The target is the ADP-ribosylation factor 6-like protein from Pectinidae, the scallop family.

Target sequence: MGMLSTKICGEEDVFLKLLMLGLDNAGKTTILYRIVQNEMVKTCPTAGFNVEMVTPCNGVNLSVWDVGGQRQLRPIWIHYISGTRGLIYVVDSSDRKRMPEAAEELFRILNSPDMSASCPLLVLANKTDMPNAMESSEIIDILNLQSVRKRKWLVQSCCAKTGKGVHEAVTELGRLVKEHKT

Starting minibinder sequence: NEVAELRAEIRRAYARGEPVLRQLVNLVAHKAGVRYTVEEMEVIRELIINDPFLDEMLRLLLEYRIDELKARFRRFVEEHREEIEERVRRRRQ

Modelled complex:
């Protein structure tokens, strides 16, 4: 039976699962807030599905699963992977010290048997407003994204505090997810 | 103790209003193939956060005992059905 919400989901709407991961303090919760604030939120009348649902300007209905990034929580990340149509990986562009840790966790997820080889990857380089924040080229290098050959990926700089770059990133990911309908 | 560490982190997140428990319970309900209203899920989370079932749920997740997790989750909700219905009714009033 139906979930109560601010809006009624249309029967023809298909929601594609996006999974948002990243280390603790990367800014995932703030990014989710900006995604929800900037997009129309729909809920399905069917019960049991309690995730953030958005419709970006590109017409793709997205269900965003924000999973905590604390070290103690990472062992359960694998349980969220199945059915993921797009992966959002949030990194703190100002924290070079933790980038090797972020890279290790990213590749553990990408190499999971449950992660579709064709699932597109969006890296959100958050906190670009901070002093000495890494450029996108440096992030690509440190995360070793050039080694990712069969999966579409992109890096989008953003500042979750102001919302800069967040809408653009979600729009581009929605486009990539749409291209991988099968 | 890995379960105790995970429980402690989940409780800290819950106290801070972070959505860790919400996302975890949504995941388990989805795997179990059961659907509840938003209000029912809120009550279910309130019951789980301080119940010994939290530890059992985490243990089953860490041990990859998913079929058992599904059955135990369904049983937990059924055992608390009257309490869930009562709390949901109070919220609507």
């Amino acid at each position: 039976m139906g979930m109560l919400s601010t809006k009624i989901c249309g029967e023809e709407d298909v929601f594609l699962k996006l999974l948002m991961l990243g280390l603790d303090n990367a800014g995932k919760t703030t990014i989710l807030y900006r995604i929800v604030q900037n997009e129309m939120v729909k809920t399905c009348p069917t019960a049991g599905f309690n995730v953030e649902m958005v419709t970006p300007c590109n017409g793709v209905n997205l269900s965003v699963w924000d999973v905590g990034g604390q070290r103690q929580l990472r062992p359960i990340w694998i349980h969220y992977i199945s059915g993921t149509r797009g992966l959002i990986y949030v990194v703190d562009s100002s924290d070079r010290k933790r980038m090797p840790e972020a890279a290790e966790e990213l590749f553990r997820i990408l190499n999971s048997p449950d992660m579709s080889a064709s699932c597109p990857l969006l890296v959100l380089a958050n906190k670009t407003d901070m002093p000495n924040a890494m450029e996108s080229s440096e992030i690509i290098d440190i995360l070793n994204l050039q080694s990712v050959r069969k999966r579409k990926w992109l890096v989008q700089s953003c500042c979750a505090k102001t919302g800069k770059g967040v809408h653009e990133a979600v729009t581009e990911l929605g486009r990539l997810v749409k291209e991988h309908k099968t | 103790n890995e379960v105790a560490e995970l429980r402690a982190e989940i409780r800290r997140a819950y106290a801070r209003g972070e959505p860790v428990l919400r996302q975890l319970v949504n995941l388990v309900a989805h795997k179990a193939g059961v659907r509840y209203t938003v209000e029912e899920m809120e009550v279910i989370r309130e019951l789980i956060i301080n119940d010994p079932f939290l530890d059992e749920m985490l243990r089953l997740l860490l041990e990859y005992r998913i079929d058992e997790l599904k059955a135990r989750f369904r049983r937990f909700v059924e055992e608390h059905r009257e309490e869930i219905e009562e709390r949901v009714r109070r919220r609507r009033q």

Every structure and every effect on binding described here is a computational prediction, not a measurement.

The first mutant, p.Lys31Ser in the binder's second helix, comes out far behind the starting design in the prediction. Lys31 lies against the target's His79 and hydrogen bonds to its backbone, whereas the serine mutant has no reliable modelled pose. Serine is probably too short to reach that far. The starting sequence remains the working design.

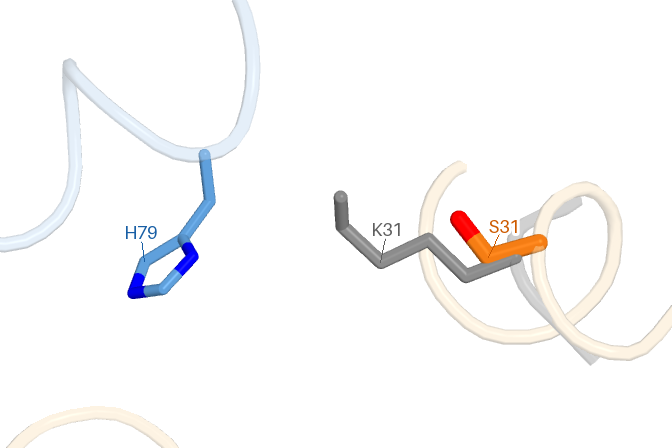
Binder p.Lys31Ser overlaid on the earlier pose by target His79, with the old side chain gray, the new one orange and target residues blue. Throughout, dashed lines are the polar contacts of just the one model drawn; the text follows the consensus of the predictions, so the two can differ.

In the fourth helix, p.Leu61Lys is expected to reduce affinity sharply. Leu61 also rests on the target's His79, and its backbone hydrogen bonds to that residue. With lysine, the complex cannot be placed with confidence, perhaps because a flexible, charged chain is a poor substitute for leucine's hydrophobic shape.

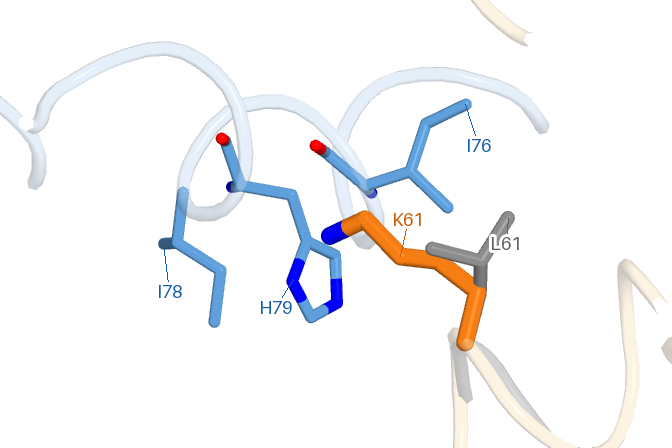
Binder p.Leu61Lys overlaid on the earlier pose, with target Ile76, Ile78 and His79.

Back in the second helix, p.Gln23Tyr leaves predicted binding about level. Glutamine touches Asp66 on a target strand, and the tyrosine ring extends that contact to Trp65. Meanwhile the binder's Lys31 loses its hydrogen bond to target His79, so gain and loss may cancel. Gln23 stays.

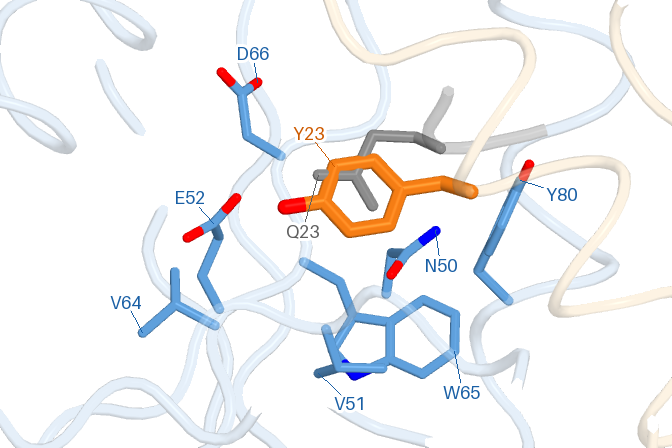
Binder p.Gln23Tyr among target residues including Asn50, Trp65, Asp66 and Tyr80.

The double mutant p.Glu2Gln with p.Tyr64His is a better predicted binder and becomes the working design. Position 2, in the first helix, only grazes the target's Pro75 with either residue. At loop position 64, tyrosine touches target His79, while the smaller histidine reaches Ile78 as well. The pose also shifts, bringing binder Gln23 against target Asn50 and giving its backbone a hydrogen bond to Tyr80. Since the substitutions arrive together, neither can claim the gain alone.

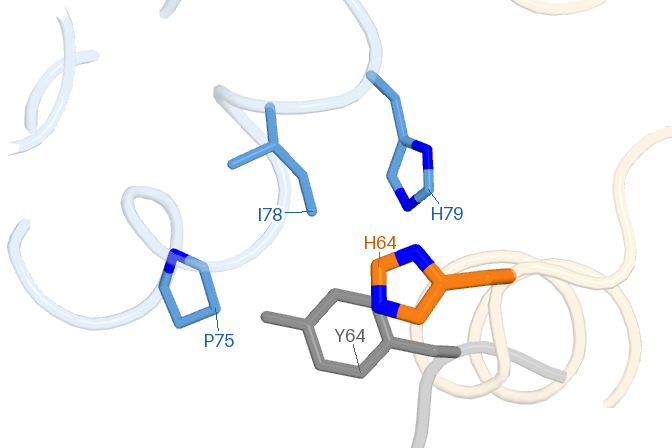
Binder p.Tyr64His beside target Pro75, Ile78 and His79.

With p.Ile66Ala, in the fifth helix, the mutant falls behind the new working design in the prediction. Ile66 is another binder side chain leaning on the target's His79, and alanine makes no lasting contact. A lone methyl group seems too small to cover this part of the histidine.

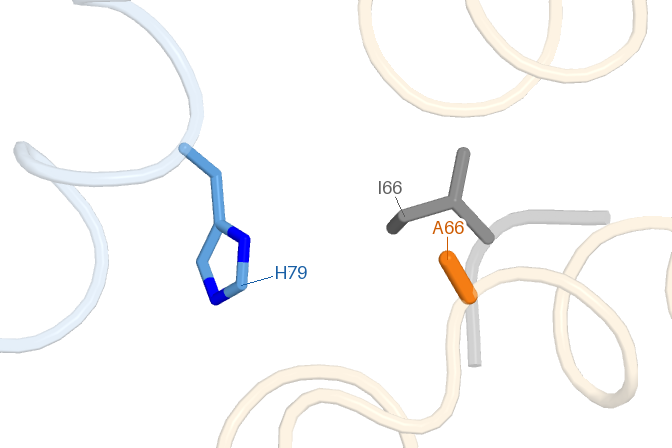
Binder p.Ile66Ala near target His79.

The substitution p.Gln2Leu gives a poorer predicted binder. Glutamine's faint touch on target Pro75 disappears, and there are losses farther off: binder Gln23 gives up a hydrogen bond to the backbone of target Gly68, binder His30 leaves Trp65, and binder His64 leaves Ile78. The local contact is too marginal to explain this, though a polar residue may suit the end of the helix better.

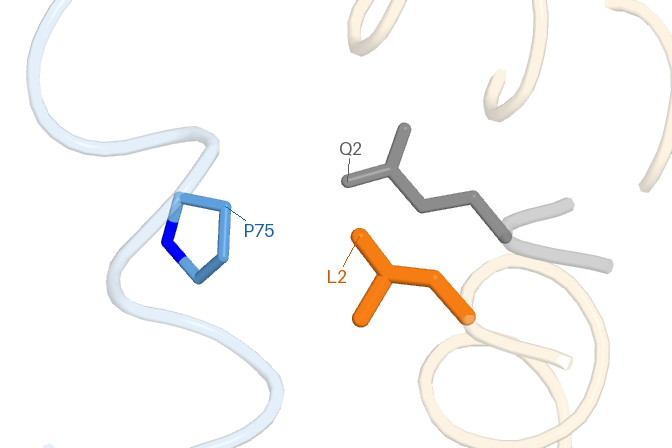
Binder p.Gln2Leu near target Pro75.

For p.Leu27Phe, in the second helix, the prediction is a steep drop in affinity. Leu27 nestles against the target's His79 and Tyr80, and the phenylalanine mutant yields no dependable pose. Both side chains are hydrophobic, so the likely problem is fitting a larger, rigid ring into that space.

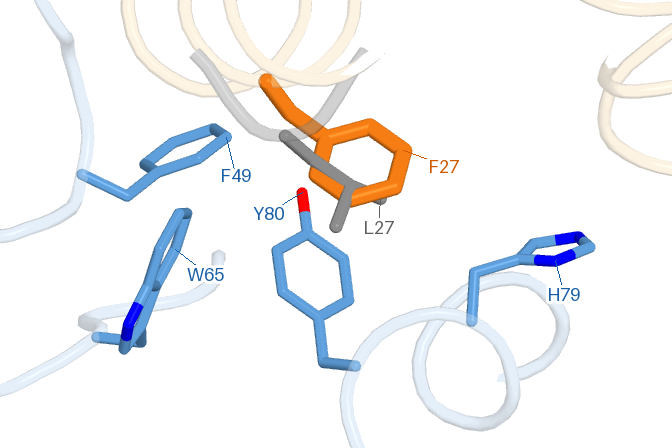
Binder p.Leu27Phe overlaid on the earlier pose, with target Phe49, Trp65, His79 and Tyr80.

Next, p.Gln23Asp is expected to reduce affinity. In the working design, Gln23 contacts the target's Asn50, Asp66 and Val67, hydrogen bonds to the backbones of Asp66 and Gly68, and bonds through its own backbone to Tyr80. Aspartate merely brushes this patch, and binder His30 slips off target Trp65. A carboxylate cannot donate hydrogen bonds as an amide does, and it plausibly suffers from placing a negative charge near target Asp66.

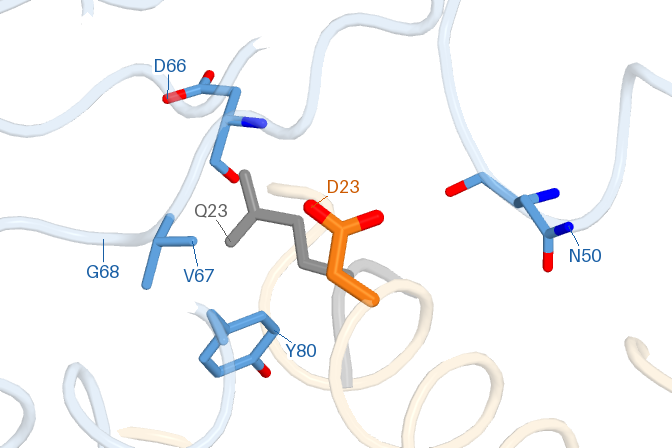
Binder p.Gln23Asp with target Asn50, Asp66, Val67, Gly68 and Tyr80.

Shortening a first-helix side chain with p.Leu6Val makes no real difference to predicted affinity. Leucine sits against the target's Leu73, while valine only skims Gln72 and Leu73. Binder Glu9 and Gln23 lose touch with target Gln72 and Val67, respectively. In possible compensation, binder Leu27 reaches target Trp65 and binder Tyr36 forms a backbone hydrogen bond with Gly48. Leu6 is retained.

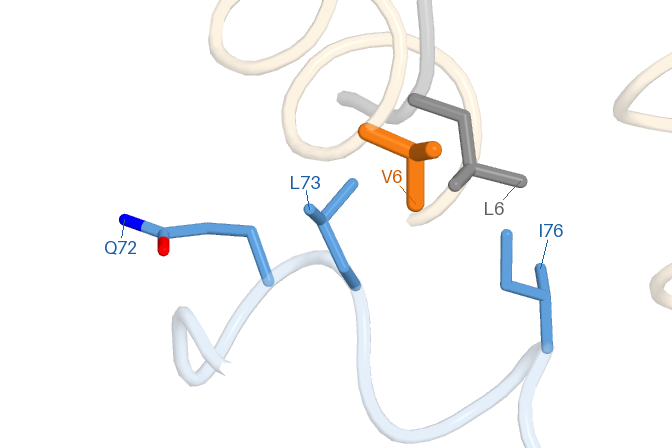
Binder p.Leu6Val beside target Gln72, Leu73 and Ile76.

The fifth-helix mutant p.Arg81Gln ties with the working design in the prediction. Arginine has no persistent partner on the target, and glutamine picks up Gly2 near the target's N terminus. That peripheral contact appears to be worth little, and the substitution is not kept.

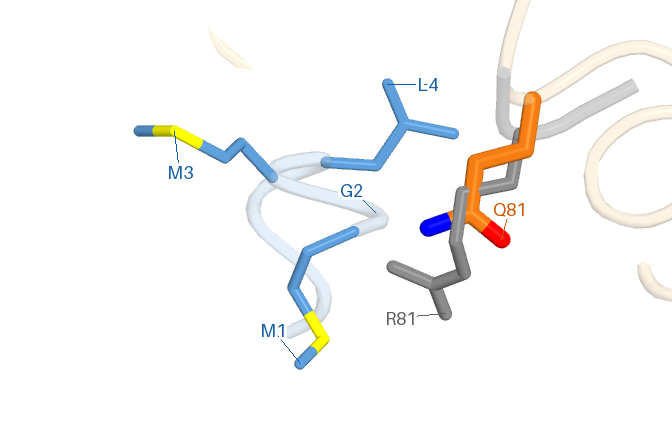
Binder p.Arg81Gln near target Met1, Gly2, Met3 and Leu4.

Pairing p.Val34Arg, in a loop, with p.Glu85Tyr, in the fifth helix, leaves expected affinity essentially unchanged. Neither position holds on to the target before or after, which probably explains the tolerance. Elsewhere, binder Leu27 gains target Trp65, while binder Gln23 loses its contact with Val67 and its bond to Tyr80. The working design stands.

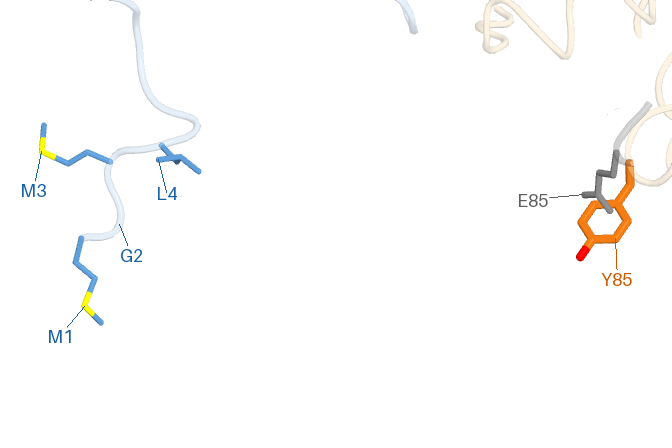
Binder p.Glu85Tyr with target Met1, Gly2, Met3 and Leu4.

Together, p.Ile66Gln and p.Arg81Ile come out behind in the prediction. Gln66 swaps isoleucine's nonpolar contact with target His79 for a hydrogen bond, and Ile81 joins binder Tyr36 in touching target Leu4. Binder Gln23 loses target Val67 and its bonds to Gly68 and Tyr80. The blame cannot be divided, but this result and the earlier alanine mutant both fit a preference for hydrophobic bulk at position 66.

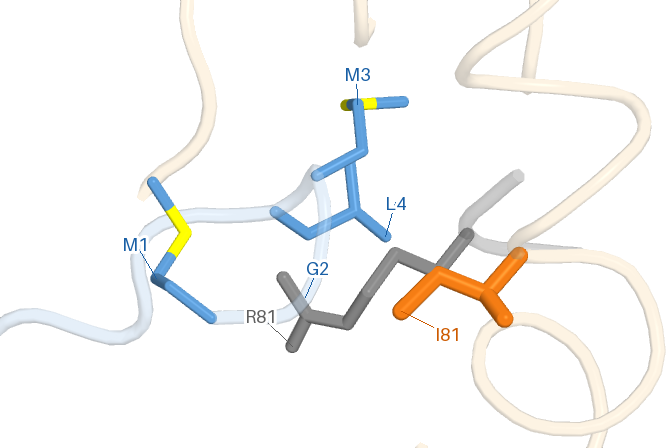
Binder p.Arg81Ile near target Met1, Gly2, Met3 and Leu4.

The mutant p.Leu61Ile is a poorer predicted binder. Isoleucine preserves both the packing and the backbone hydrogen bond at target His79 and even adds Ile76, while binder Gln23 loses target Val67. These contacts do not readily account for the decline. Taken with the lysine mutant, it suggests that leucine's particular shape matters, or that branching near the backbone sits less well in this helix.

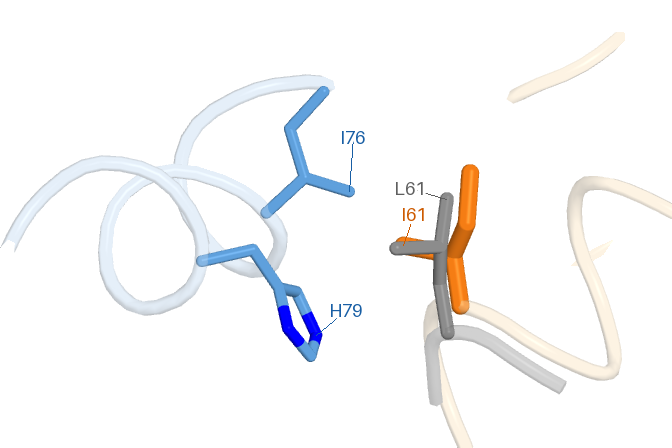
Binder p.Leu61Ile beside target Ile76 and His79.

With p.Gln23Asn, affinity is expected to rise greatly, and this mutant becomes the working design. Asparagine keeps the hydrogen bond to the backbone of target Asp66 and settles against Trp65, giving up glutamine's other contacts. As the pose shifts, binder Pro19 meets target Asp66, binder Asn26 meets Trp65, and binder Arg22 forms a salt bridge with Glu52. Binder Glu9 and His30 part from target Gln72 and Trp65, and binder Lys31 loses its bond to His79.

The shorter amide may let the second helix seat better on the target's strands. Length alone is not the answer, since similarly sized aspartate does worse in the prediction, and neither is touching Trp65, which tyrosine does without benefit. The advantage seems to lie in being short, neutral and able to donate a hydrogen bond.

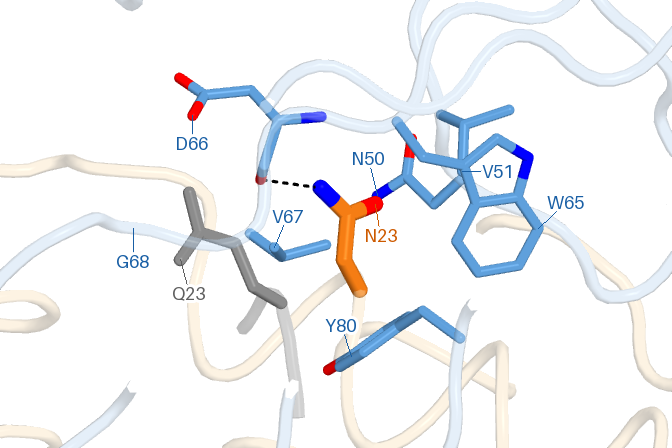
Binder p.Gln23Asn among target residues including Asn50, Trp65, Asp66 and Tyr80.

In the first helix, p.Ile10Val is expected to reduce affinity. Ile10 reaches the target's Leu73, but valine, one carbon smaller, does not stay in contact. The pose moves, separating binder Leu6, Pro19 and Arg22 from target Ile76, Asp66 and Asn50, respectively. New contacts from binder Glu9 to target Gln72 and from binder Asn23 to Asn50, including a hydrogen bond there, apparently fail to compensate.

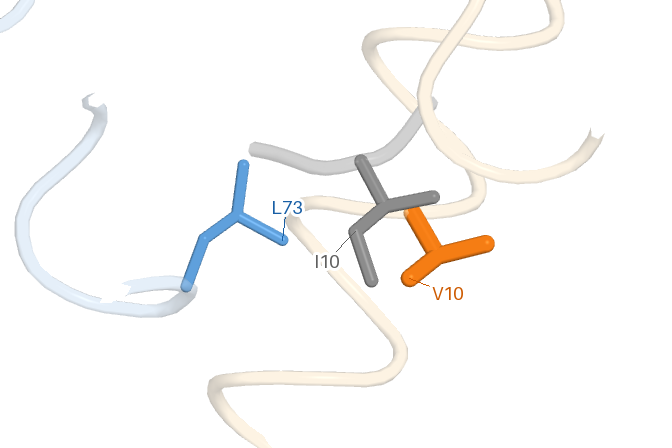
Binder p.Ile10Val near target Leu73.

The second-helix mutant p.Leu24Phe trails far behind in the prediction. Either residue hydrogen bonds through its backbone to the target's Tyr80, and binder Leu61 even gains a contact with target Ile76. The contacts leave the drop unexplained, although the larger ring might crowd the binder's own packing.

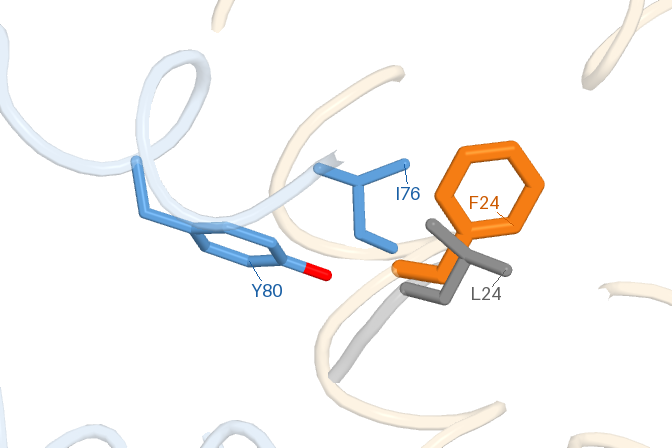
Binder p.Leu24Phe beside target Ile76 and Tyr80.

Farther along that helix, p.His30Met comes out ahead in the prediction and is carried forward. His30 has no stable target contact in the current pose, whereas methionine lies against the target's Phe49 and Trp65. Its flexible, nonpolar, sulfur-containing side chain is well suited to aromatic rings, which probably accounts for the gain.

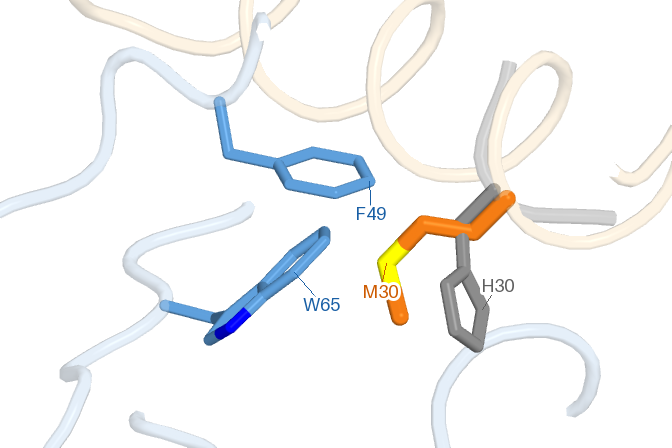
Binder p.His30Met with target Phe49 and Trp65.

The best design overall thus carries p.Glu2Gln, p.Gln23Asn, p.His30Met and p.Tyr64His. It is a far better predicted binder than the starting sequence, and its interface is modelled with confidence.

Final sequence: NQVAELRAEIRRAYARGEPVLRNLVNLVAMKAGVRYTVEEMEVIRELIINDPFLDEMLRLLLEHRIDELKARFRRFVEEHREEIEERVRRRRQ

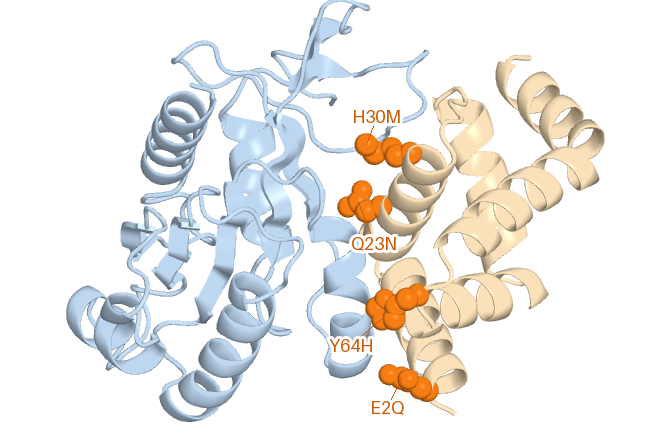
The whole final complex, with the target pale blue, the binder pale orange and side chains that differ from the start as orange spheres.

On this target, the predictions favor closely fitted hydrophobic side chains around His79 and Tyr80: leucine at binder positions 24, 27 and 61, and isoleucine at 66. Binder His64 adds coverage of target Ile78, though its benefit is seen only alongside Gln2. Lysine is preferred to serine at binder position 31, even though its hydrogen bond proves dispensable. At the target's Leu73, the predictions favor the reach of binder Ile10, while position 6 accepts either leucine or valine.

Along the target's strands and neighboring loop, they favor a short, neutral amide at binder position 23 to bond with the Asp66 backbone, and a flexible hydrophobe at 30 to cover Phe49 and Trp65. The final model also pairs binder Arg22 with target Glu52, and the backbones of binder Tyr36 and Val38 with target Gly48 and Pro45, although no substitution tests these directly.

The predictions disfavor phenylalanine at binder positions 24 and 27, a negative charge at 23, lysine or isoleucine at 61, leucine at 2, and smaller side chains at 10, 31 and 66. Reaching for the target's N terminus brings no predicted benefit.